User: The target is the acyl-CoA thioester hydrolase YbgC from Planctomycetota: MLSEHSTELRVRYDECDPMGLVHHSNYLRYMEIARTELFRASGGNYRDLEASGLFVVVVRIECNYRQPAKYDDLLTIHVQIDRVTEAKIEQSYRVERDGLSLLTAKITLAVINSAGRPQRIPDSLR

The starting antibody Fv is: VH: EVQLVQSGAEVKKPGESLKISCKGSGYFSTYKWFGWVRQMPGKGLEWMGIILPEHSRIRYSPSFQGQVTISADKSITTAYLQWSSLKASDTAMYYCARQKNIQIDGFDHWGQGTLVTVSS VL: DIVMTQTPLSSPVTLGQPASISCRSSQSLQSYYGQVMLYWLQQRPGQPPRLLIYEVSNRFSGVPDRFSGSGAGTDFTLKISRVEAEDVGVYYCMQALQLPLTFGGGTKVEIK

Here is the predicted structure of the unmutated complex.
Amino acid sequence: MLSEHSTELRVRYDECDPMGLVHHSNYLRYMEIARTELFRASGGNYRDLEASGLFVVVVRIECNYRQPAKYDDLLTIHVQIDRVTEAKIEQSYRVERDGLSLLTAKITLAVINSAGRPQRIPDSLR
Amino acid sequence: EVQLVQSGAEVKKPGESLKISCKGSGYFSTYKWFGWVRQMPGKGLEWMGIILPEHSRIRYSPSFQGQVTISADKSITTAYLQWSSLKASDTAMYYCARQKNIQIDGFDHWGQGTLVTVSS
Amino acid sequence: DIVMTQTPLSSPVTLGQPASISCRSSQSLQSYYGQVMLYWLQQRPGQPPRLLIYEVSNRFSGVPDRFSGSGAGTDFTLKISRVEAEDVGVYYCMQALQLPLTFGGGTKVEIK
């Protein structure tokens, strides 16, 4: 499992408010894209994981909004795995434009089965 | 531990080319920005620009746009600063710096510097 | 470009006494969300700069608690509560609100 990854994306018109600023909720979608690409770059596939009966869920998100992203910005979304315990994955995120920080965040993930019961973090996510 | 190791001091004449390097030793992430900072003798710090090696993204300070070239070779974990034609006014200490902790803005790790002397 | 002005240029200080360094920006360093993008660096003699304080008042890892930062808007202060011999060097403020990143001119702290 790679310990970090970064993904670029272009801010779309429909992600912004009338001032052209990205709605605060859309940063969560950007971060989900980044952690999905981290798993893909590590040789993983969420579809296969889910077919095996394991589902990654968000337990906690903490965001610090620093500067607004704007329509048509090219963002770099950096994700880093800080720690993997038996039950949790702890990650740090940074959203950048031109090297300047727009948002930092911490996200805690867990894994559940199809019955919604907590599971040990599988080796493919370690 | 991550260290930034810069190439050795250079003594050059006006009009000569030069390429100096900054190599990450130990674990080196290509997903984080490298920056270059100039310090002229007895003077303060000047931000020259940054590069994100993984995506080949470069931003220059307007004062240095067209004056230098910033590049990287991610296969050997090295960032570069390059002049096609040196001037006496390019005499300075050149630092590379990088972000290590993604929760902190600014450059939290610095190389030891490369002294460039340009004299006739 | 955001101009950063530091005072004093030189701060000779008796060992164990406080030092205070001022930084003024040509415009507010406060972002849209109220974050203040002001940073302090220390450059000891013959050494590269190192990060000291980020976002006005947060000490970077390994920085002693005798260093403190304060300020808002355009006016910022770095204080050393009791200067030690190892604190000799030049201190720079830096803004990261917008490109280009810009530094103050530096303040030399020295033992008198």

Where does it sit?

Advisor: VH lies across target strands bearing Glu4, Ser6, His78, Ser92 and Arg94, while VL mainly meets the loop from Arg66 to Pro68. Binder residues are marked VH or VL and numbered sequentially along each chain; unmarked residues are the target's. All structures and binding changes here are computed predictions, not measurements.

User: How does VH serine 29 to alanine rank against the starting design?

Advisor: Level with it in predicted binding. This CDR-H1 residue loses its hydrogen bond to Glu4 but still rests against it, so the hydroxyl seems dispensable. The starting design remains the running best.

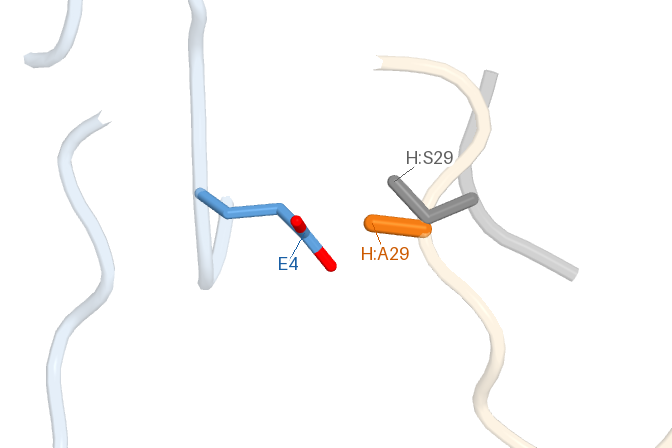
VH serine 29 to alanine beside Glu4, with the old side chain gray, the new one orange and target residues blue. Only one of the repeated predictions is pictured each time, with dashes for its possible hydrogen bonds; a bond that most other predictions lack is treated as absent in the text.

User: Does VL leucine 97 to glycine give better affinity?

Advisor: No, predicted affinity is about equal, so leucine stays. The CDR-L3 backbone loses a hydrogen bond to Gln67, and glycine only grazes Leu100. A new contact between VL Ser31 and Arg66 may compensate.

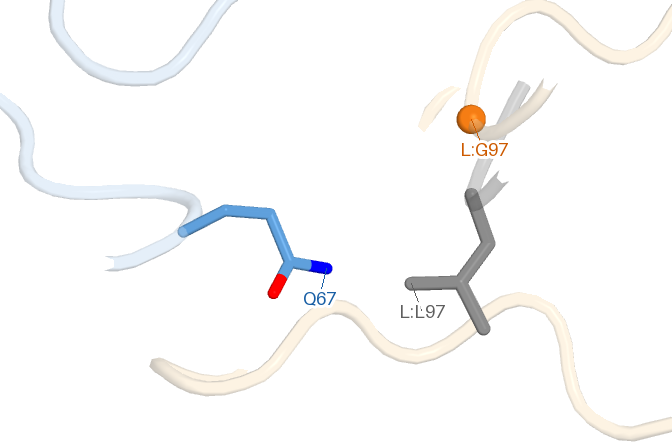
VL leucine 97 to glycine, shown with Gln67.

User: Does the VH glutamine 103 to tyrosine variant bind less well?

Advisor: No, it is predicted to bind better and becomes the running best. In CDR-H3, glutamine lies against Ser92 and Lys106 and hydrogen-bonds to the backbones of Tyr93 and Ala105. Tyrosine gives up the Tyr93 bond but adds Thr104 packing, a hydrogen bond to Ser92 and another from its backbone to Arg66. A broad ring with a polar tip probably suits these strands by covering more surface while still hydrogen-bonding.

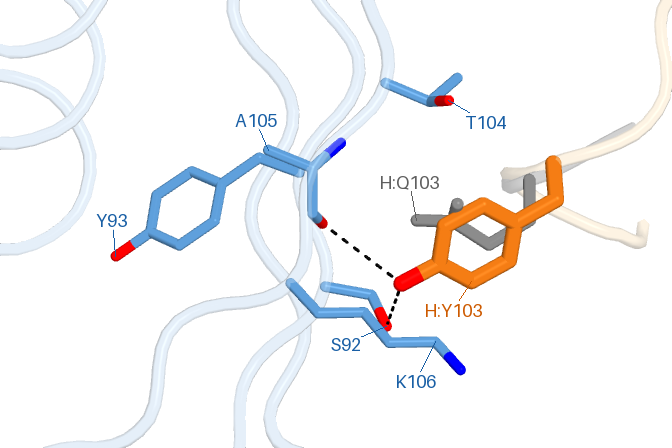
VH glutamine 103 to tyrosine among Ser92, Tyr93, Thr104, Ala105 and Lys106.

User: With VL serine 31 to threonine, is binding tightened or loosened?

Advisor: Seemingly neither, in the prediction, and serine stays. Both residues hydrogen-bond from CDR-L1 to the Arg66 backbone and touch Arg66 and Gln67. The extra methyl group apparently fits without adding anything.

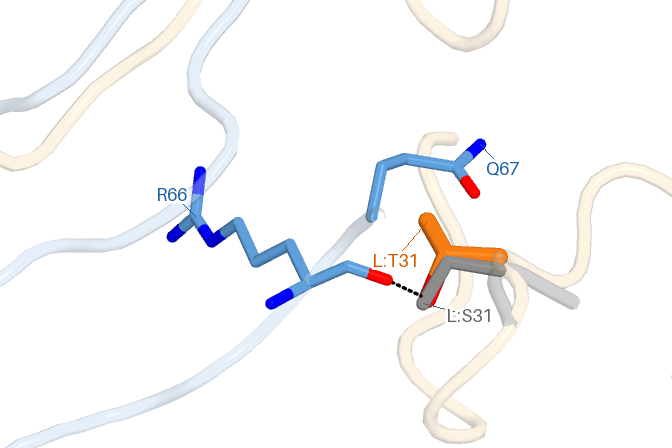
VL serine 31 to threonine beside Arg66 and Gln67.

User: Where does VL tyrosine 32 to phenylalanine rank against the running best?

Advisor: Level, as modelled, so it is not carried forward. Either CDR-L1 ring sits against Leu21, Gln67 and Pro68. The hydrogen bonds to Arg66 and Gln67 come from the binder's backbone, which likely explains why the hydroxyl is not missed.

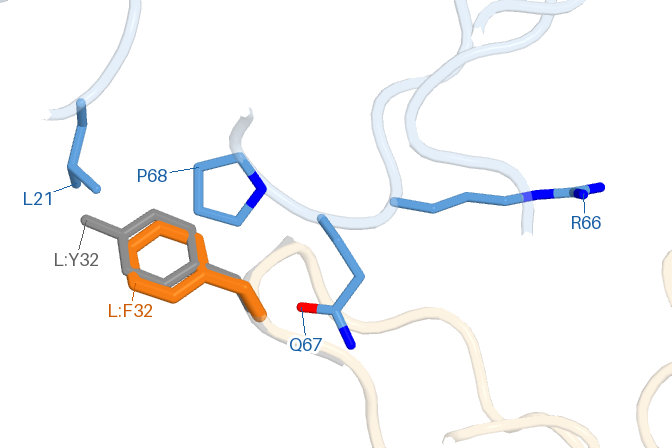
VL tyrosine 32 to phenylalanine with Leu21, Arg66, Gln67 and Pro68.

User: Does VH tyrosine 31 to asparagine improve affinity?

Advisor: No, predicted affinity is far poorer, and the replacement is dropped. The CDR-H1 tyrosine lies along Glu4, His5 and Ser6, with its backbone hydrogen-bonded to His78. Asparagine keeps only the Ser6 contact, and nearby VH Trp33 loses its packing against Glu96. The loop probably needs a fuller hold on these strands.

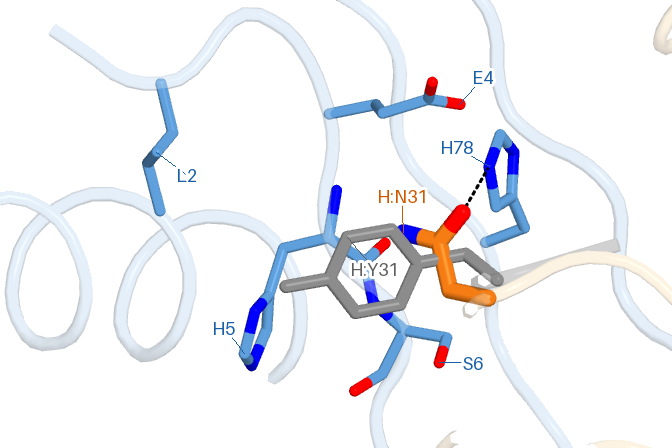
VH tyrosine 31 to asparagine near Glu4, His5, Ser6 and His78.

User: Does VH isoleucine 102 to leucine weaken binding?

Advisor: No, it is expected to bind just as well; isoleucine stays. Both isomers nestle among His78, Gln80, Ser92, Tyr93 and Arg94, although neighbouring VH Tyr103 loses its Ser92 packing. Hydrophobic bulk seems to matter more than branching at this CDR-H3 position.

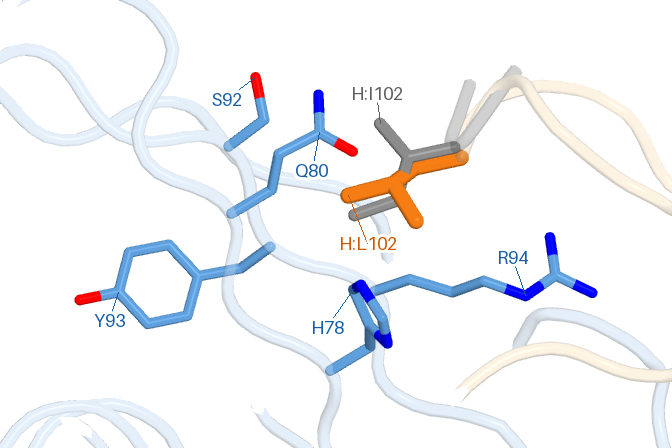
VH isoleucine 102 to leucine among His78, Gln80, Ser92, Tyr93 and Arg94.

User: Does VL serine 31 to tyrosine tighten or loosen binding?

Advisor: It loosens it greatly, by the look of the prediction, so serine stays. The variant cannot be placed reliably on the target, leaving its contacts unknown. Since serine and threonine both fit against the Arg66 backbone, the ring may simply be too large.

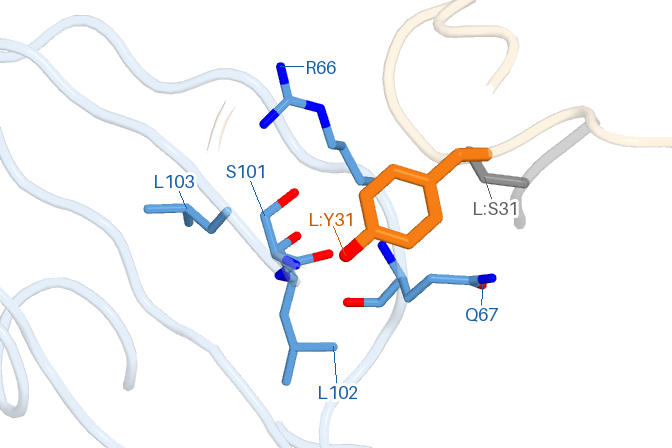
VL serine 31 to tyrosine, overlaid on the earlier design's pose, with Arg66, Gln67 and Ser101 to Leu103.

User: How should VH glutamine 99 to tyrosine be ranked?

Advisor: Below the running best in predicted binding, so it is dropped. This CDR-H3 position keeps its Arg94 contact and gains a hydrogen bond to the Gly99 backbone. However, the bonds from VH Lys32 to Gln80 and from VH Tyr103 to Ala105 disappear. Accommodating the ring may shift the surrounding loops.

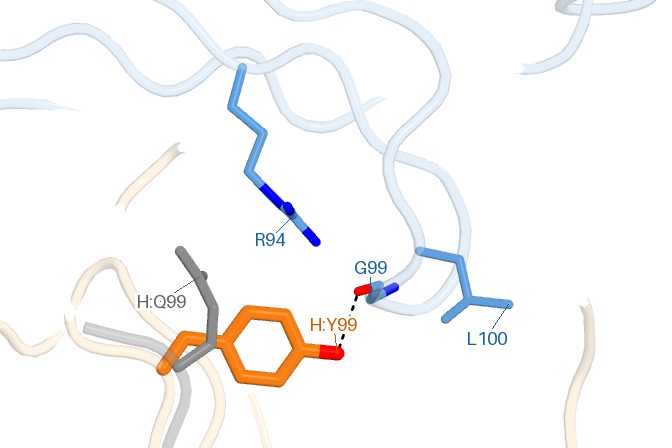
VH glutamine 99 to tyrosine beside Arg94, Gly99 and Leu100.

User: Is affinity better with VH lysine 32 to histidine?

Advisor: No, computed affinity is about equal, and lysine stays. The CDR-H1 salt bridge to Glu4 becomes a hydrogen bond, and the Gln80 bond goes, along with some contacts elsewhere. A polar partner for Glu4 appears sufficient here.

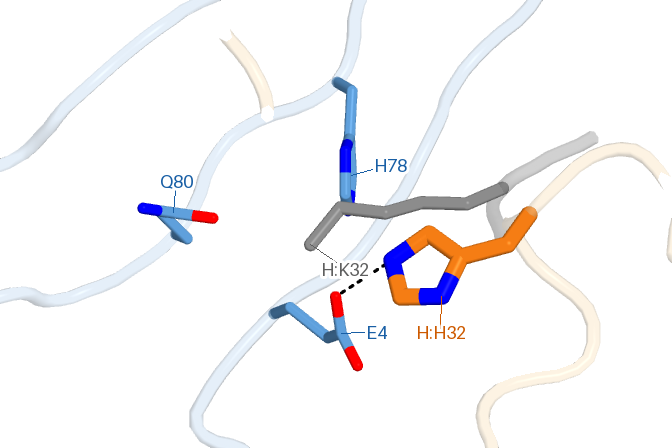
VH lysine 32 to histidine with Glu4, His78 and Gln80.

User: Does the VL glutamate 55 to tyrosine variant bind less well?

Advisor: Yes, less well in the prediction, so glutamate stays. Its salt bridge from CDR-L2 to Arg66 gives way to simple packing. Arg66 gains a hydrogen bond from VL Gln35 but loses its salt bridge with VH Asp105 and its bonds to the backbones of VH Tyr103 and VL Tyr32. The negative charge probably positions this arginine for both chains.

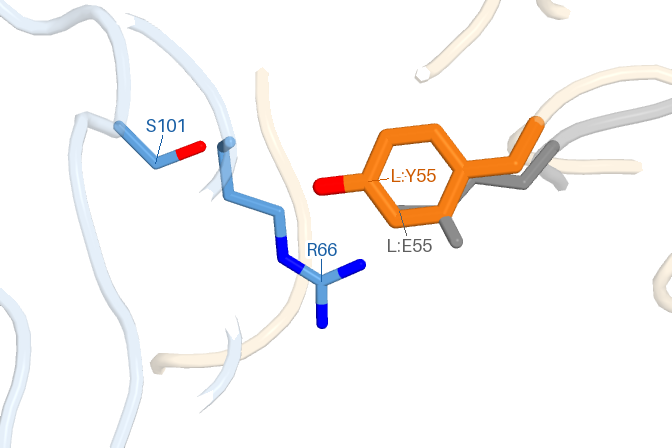
VL glutamate 55 to tyrosine near Arg66 and Ser101.

User: With VH tyrosine 31 to threonine, is binding tighter or looser?

Advisor: Seemingly neither, as modelled, and the running best is unchanged. Threonine keeps the His5 and Ser6 packing and the backbone bond to His78, and trades Glu4 packing for a hydrogen bond. Small size alone therefore seems not to explain the asparagine result.

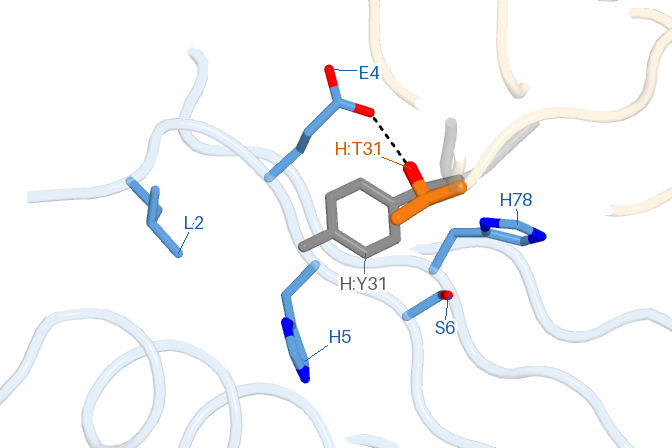
VH tyrosine 31 to threonine near Glu4, His5, Ser6 and His78.

User: Where does VH aspartate 105 to leucine rank?

Advisor: Far below the running best in predicted binding, so aspartate stays. From CDR-H3, it forms salt bridges with Arg66 and Arg94 and hydrogen-bonds to Ser101. The variant's placement is too uncertain to read contacts from, but leucine would presumably leave both arginines short of a countercharge.

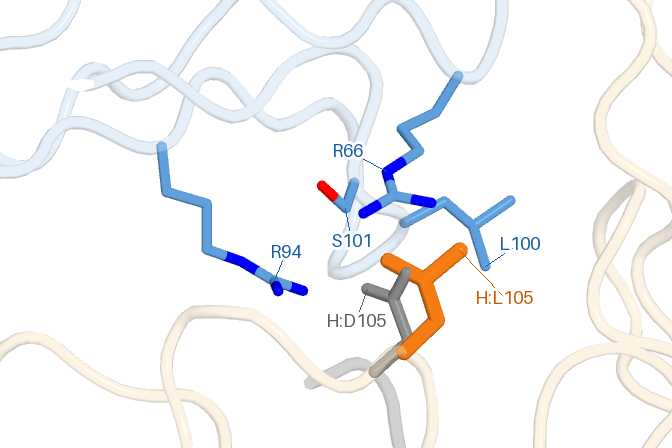
VH aspartate 105 to leucine with Arg66, Arg94, Leu100 and Ser101.

User: Does VH arginine 59 to tyrosine give better affinity?

Advisor: No, predicted affinity is about equal, and arginine stays. Tyrosine still leans on Asp98 from CDR-H2, with a hydrogen bond replacing the salt bridge. The positive charge appears optional.

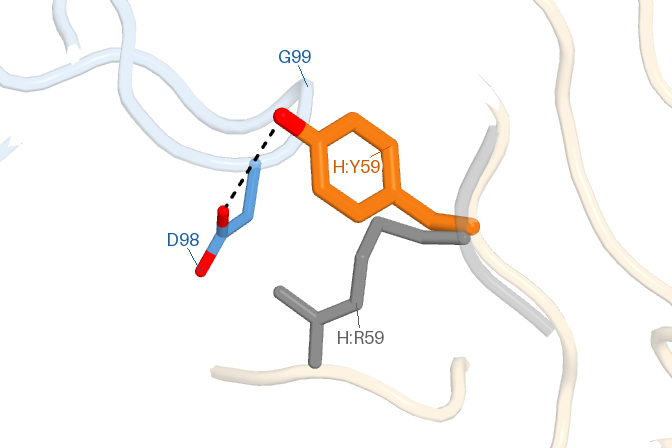
VH arginine 59 to tyrosine beside Asp98 and Gly99.

User: Does VH tyrosine 31 to histidine weaken binding?

Advisor: No, it is predicted to bind better, and it joins VH Tyr103 in the running best. Histidine gives up the Glu4 contact but keeps the His5 and Ser6 packing and the backbone bond to His78, and adds hydrogen bonds to Ser6's side chain and backbone. Its compact ring seems to preserve the hold shared by tyrosine and threonine while bringing its nitrogens within bonding reach.

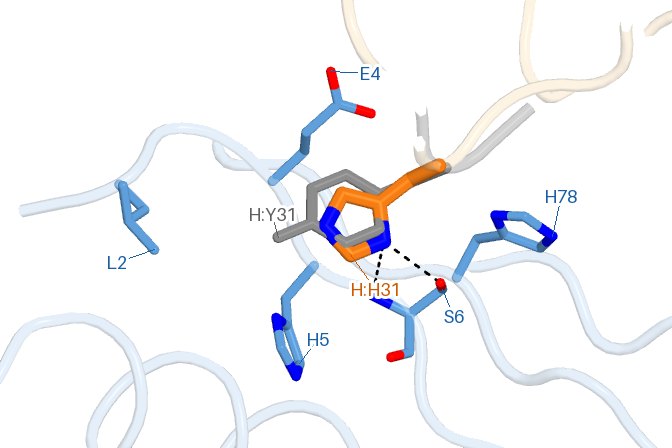
VH tyrosine 31 to histidine near Glu4, His5, Ser6 and His78.

User: With VL leucine 101 to glutamine, is binding tightened or loosened?

Advisor: Greatly loosened, by the look of the prediction, so leucine stays. This CDR-L3 leucine only brushes Leu100, and no dependable arrangement emerges for the variant, so the contacts do not explain the result. Leucine may support the loop or the pairing of VH and VL.

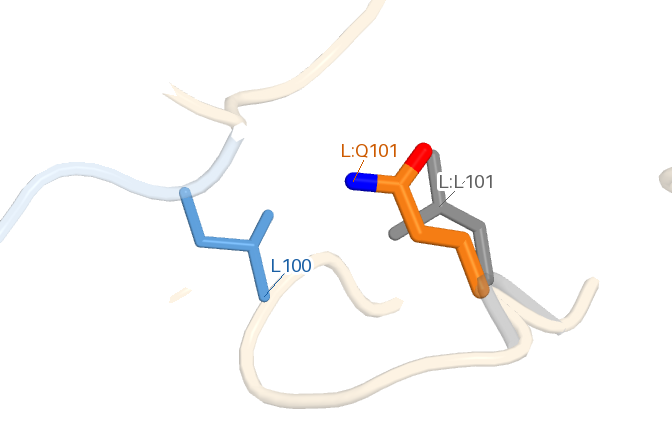
VL leucine 101 to glutamine, overlaid on the earlier design's pose, near Leu100.

User: With VH His31 in place, how does a trial of VH isoleucine 102 to leucine rank?

Advisor: Level with the running best in predicted binding, so isoleucine stays. Leucine again keeps the same packing partners and the backbone bond to Arg94. VH Tyr103 loses its contacts with Ser92 and Thr104, at no evident cost.

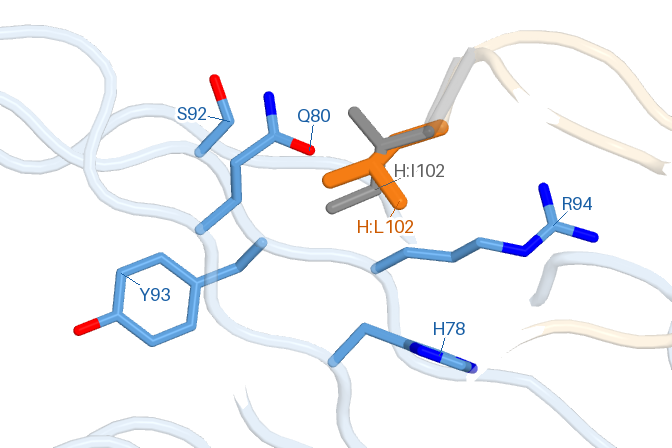
VH isoleucine 102 to leucine with His78, Gln80, Ser92, Tyr93 and Arg94.

User: Which design is best overall?

Advisor: The one combining VH glutamine 103 to tyrosine with VH tyrosine 31 to histidine: VH: EVQLVQSGAEVKKPGESLKISCKGSGYFSTHKWFGWVRQMPGKGLEWMGIILPEHSRIRYSPSFQGQVTISADKSITTAYLQWSSLKASDTAMYYCARQKNIYIDGFDHWGQGTLVTVSS VL: DIVMTQTPLSSPVTLGQPASISCRSSQSLQSYYGQVMLYWLQQRPGQPPRLLIYEVSNRFSGVPDRFSGSGAGTDFTLKISRVEAEDVGVYYCMQALQLPLTFGGGTKVEIK

It is predicted to bind far better than the starting design, with moderate confidence in the modelled interface.

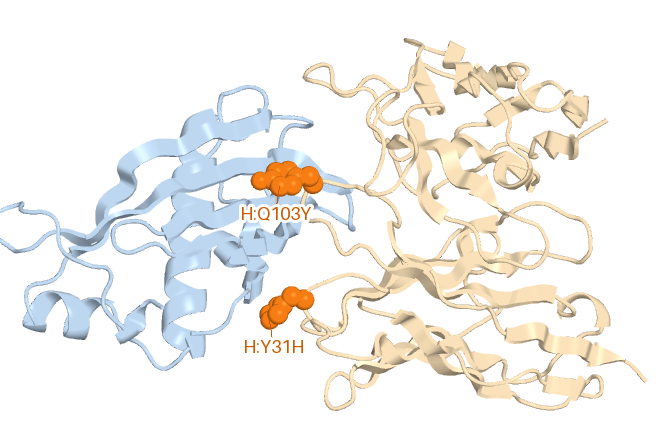
The final complex, with the target pale blue, the binder pale orange, and VH His31 and VH Tyr103 as orange spheres.

User: What does this target want from a binder?

Advisor: On the strands, the predictions favor rings that both pack and hydrogen-bond: VH His31 against His5 and Ser6, and VH Tyr103 against Ser92, Thr104 and Lys106. They favor acids facing the arginines, with VH Asp105 at Arg94 and VL Glu55 at Arg66. Packing also comes from isoleucine or leucine at VH 102 and tyrosine or phenylalanine at VL 32, while a small hydroxyl residue suits VL 31. VH 32 and VH 59 each tolerate a hydrogen bond in place of a salt bridge.

The predictions argue against trading either acid for a bulky uncharged residue, putting tyrosine at VL 31 or VH 99, using asparagine at VH 31, or replacing VL Leu101 with polar glutamine, however slight its contact with the target looks.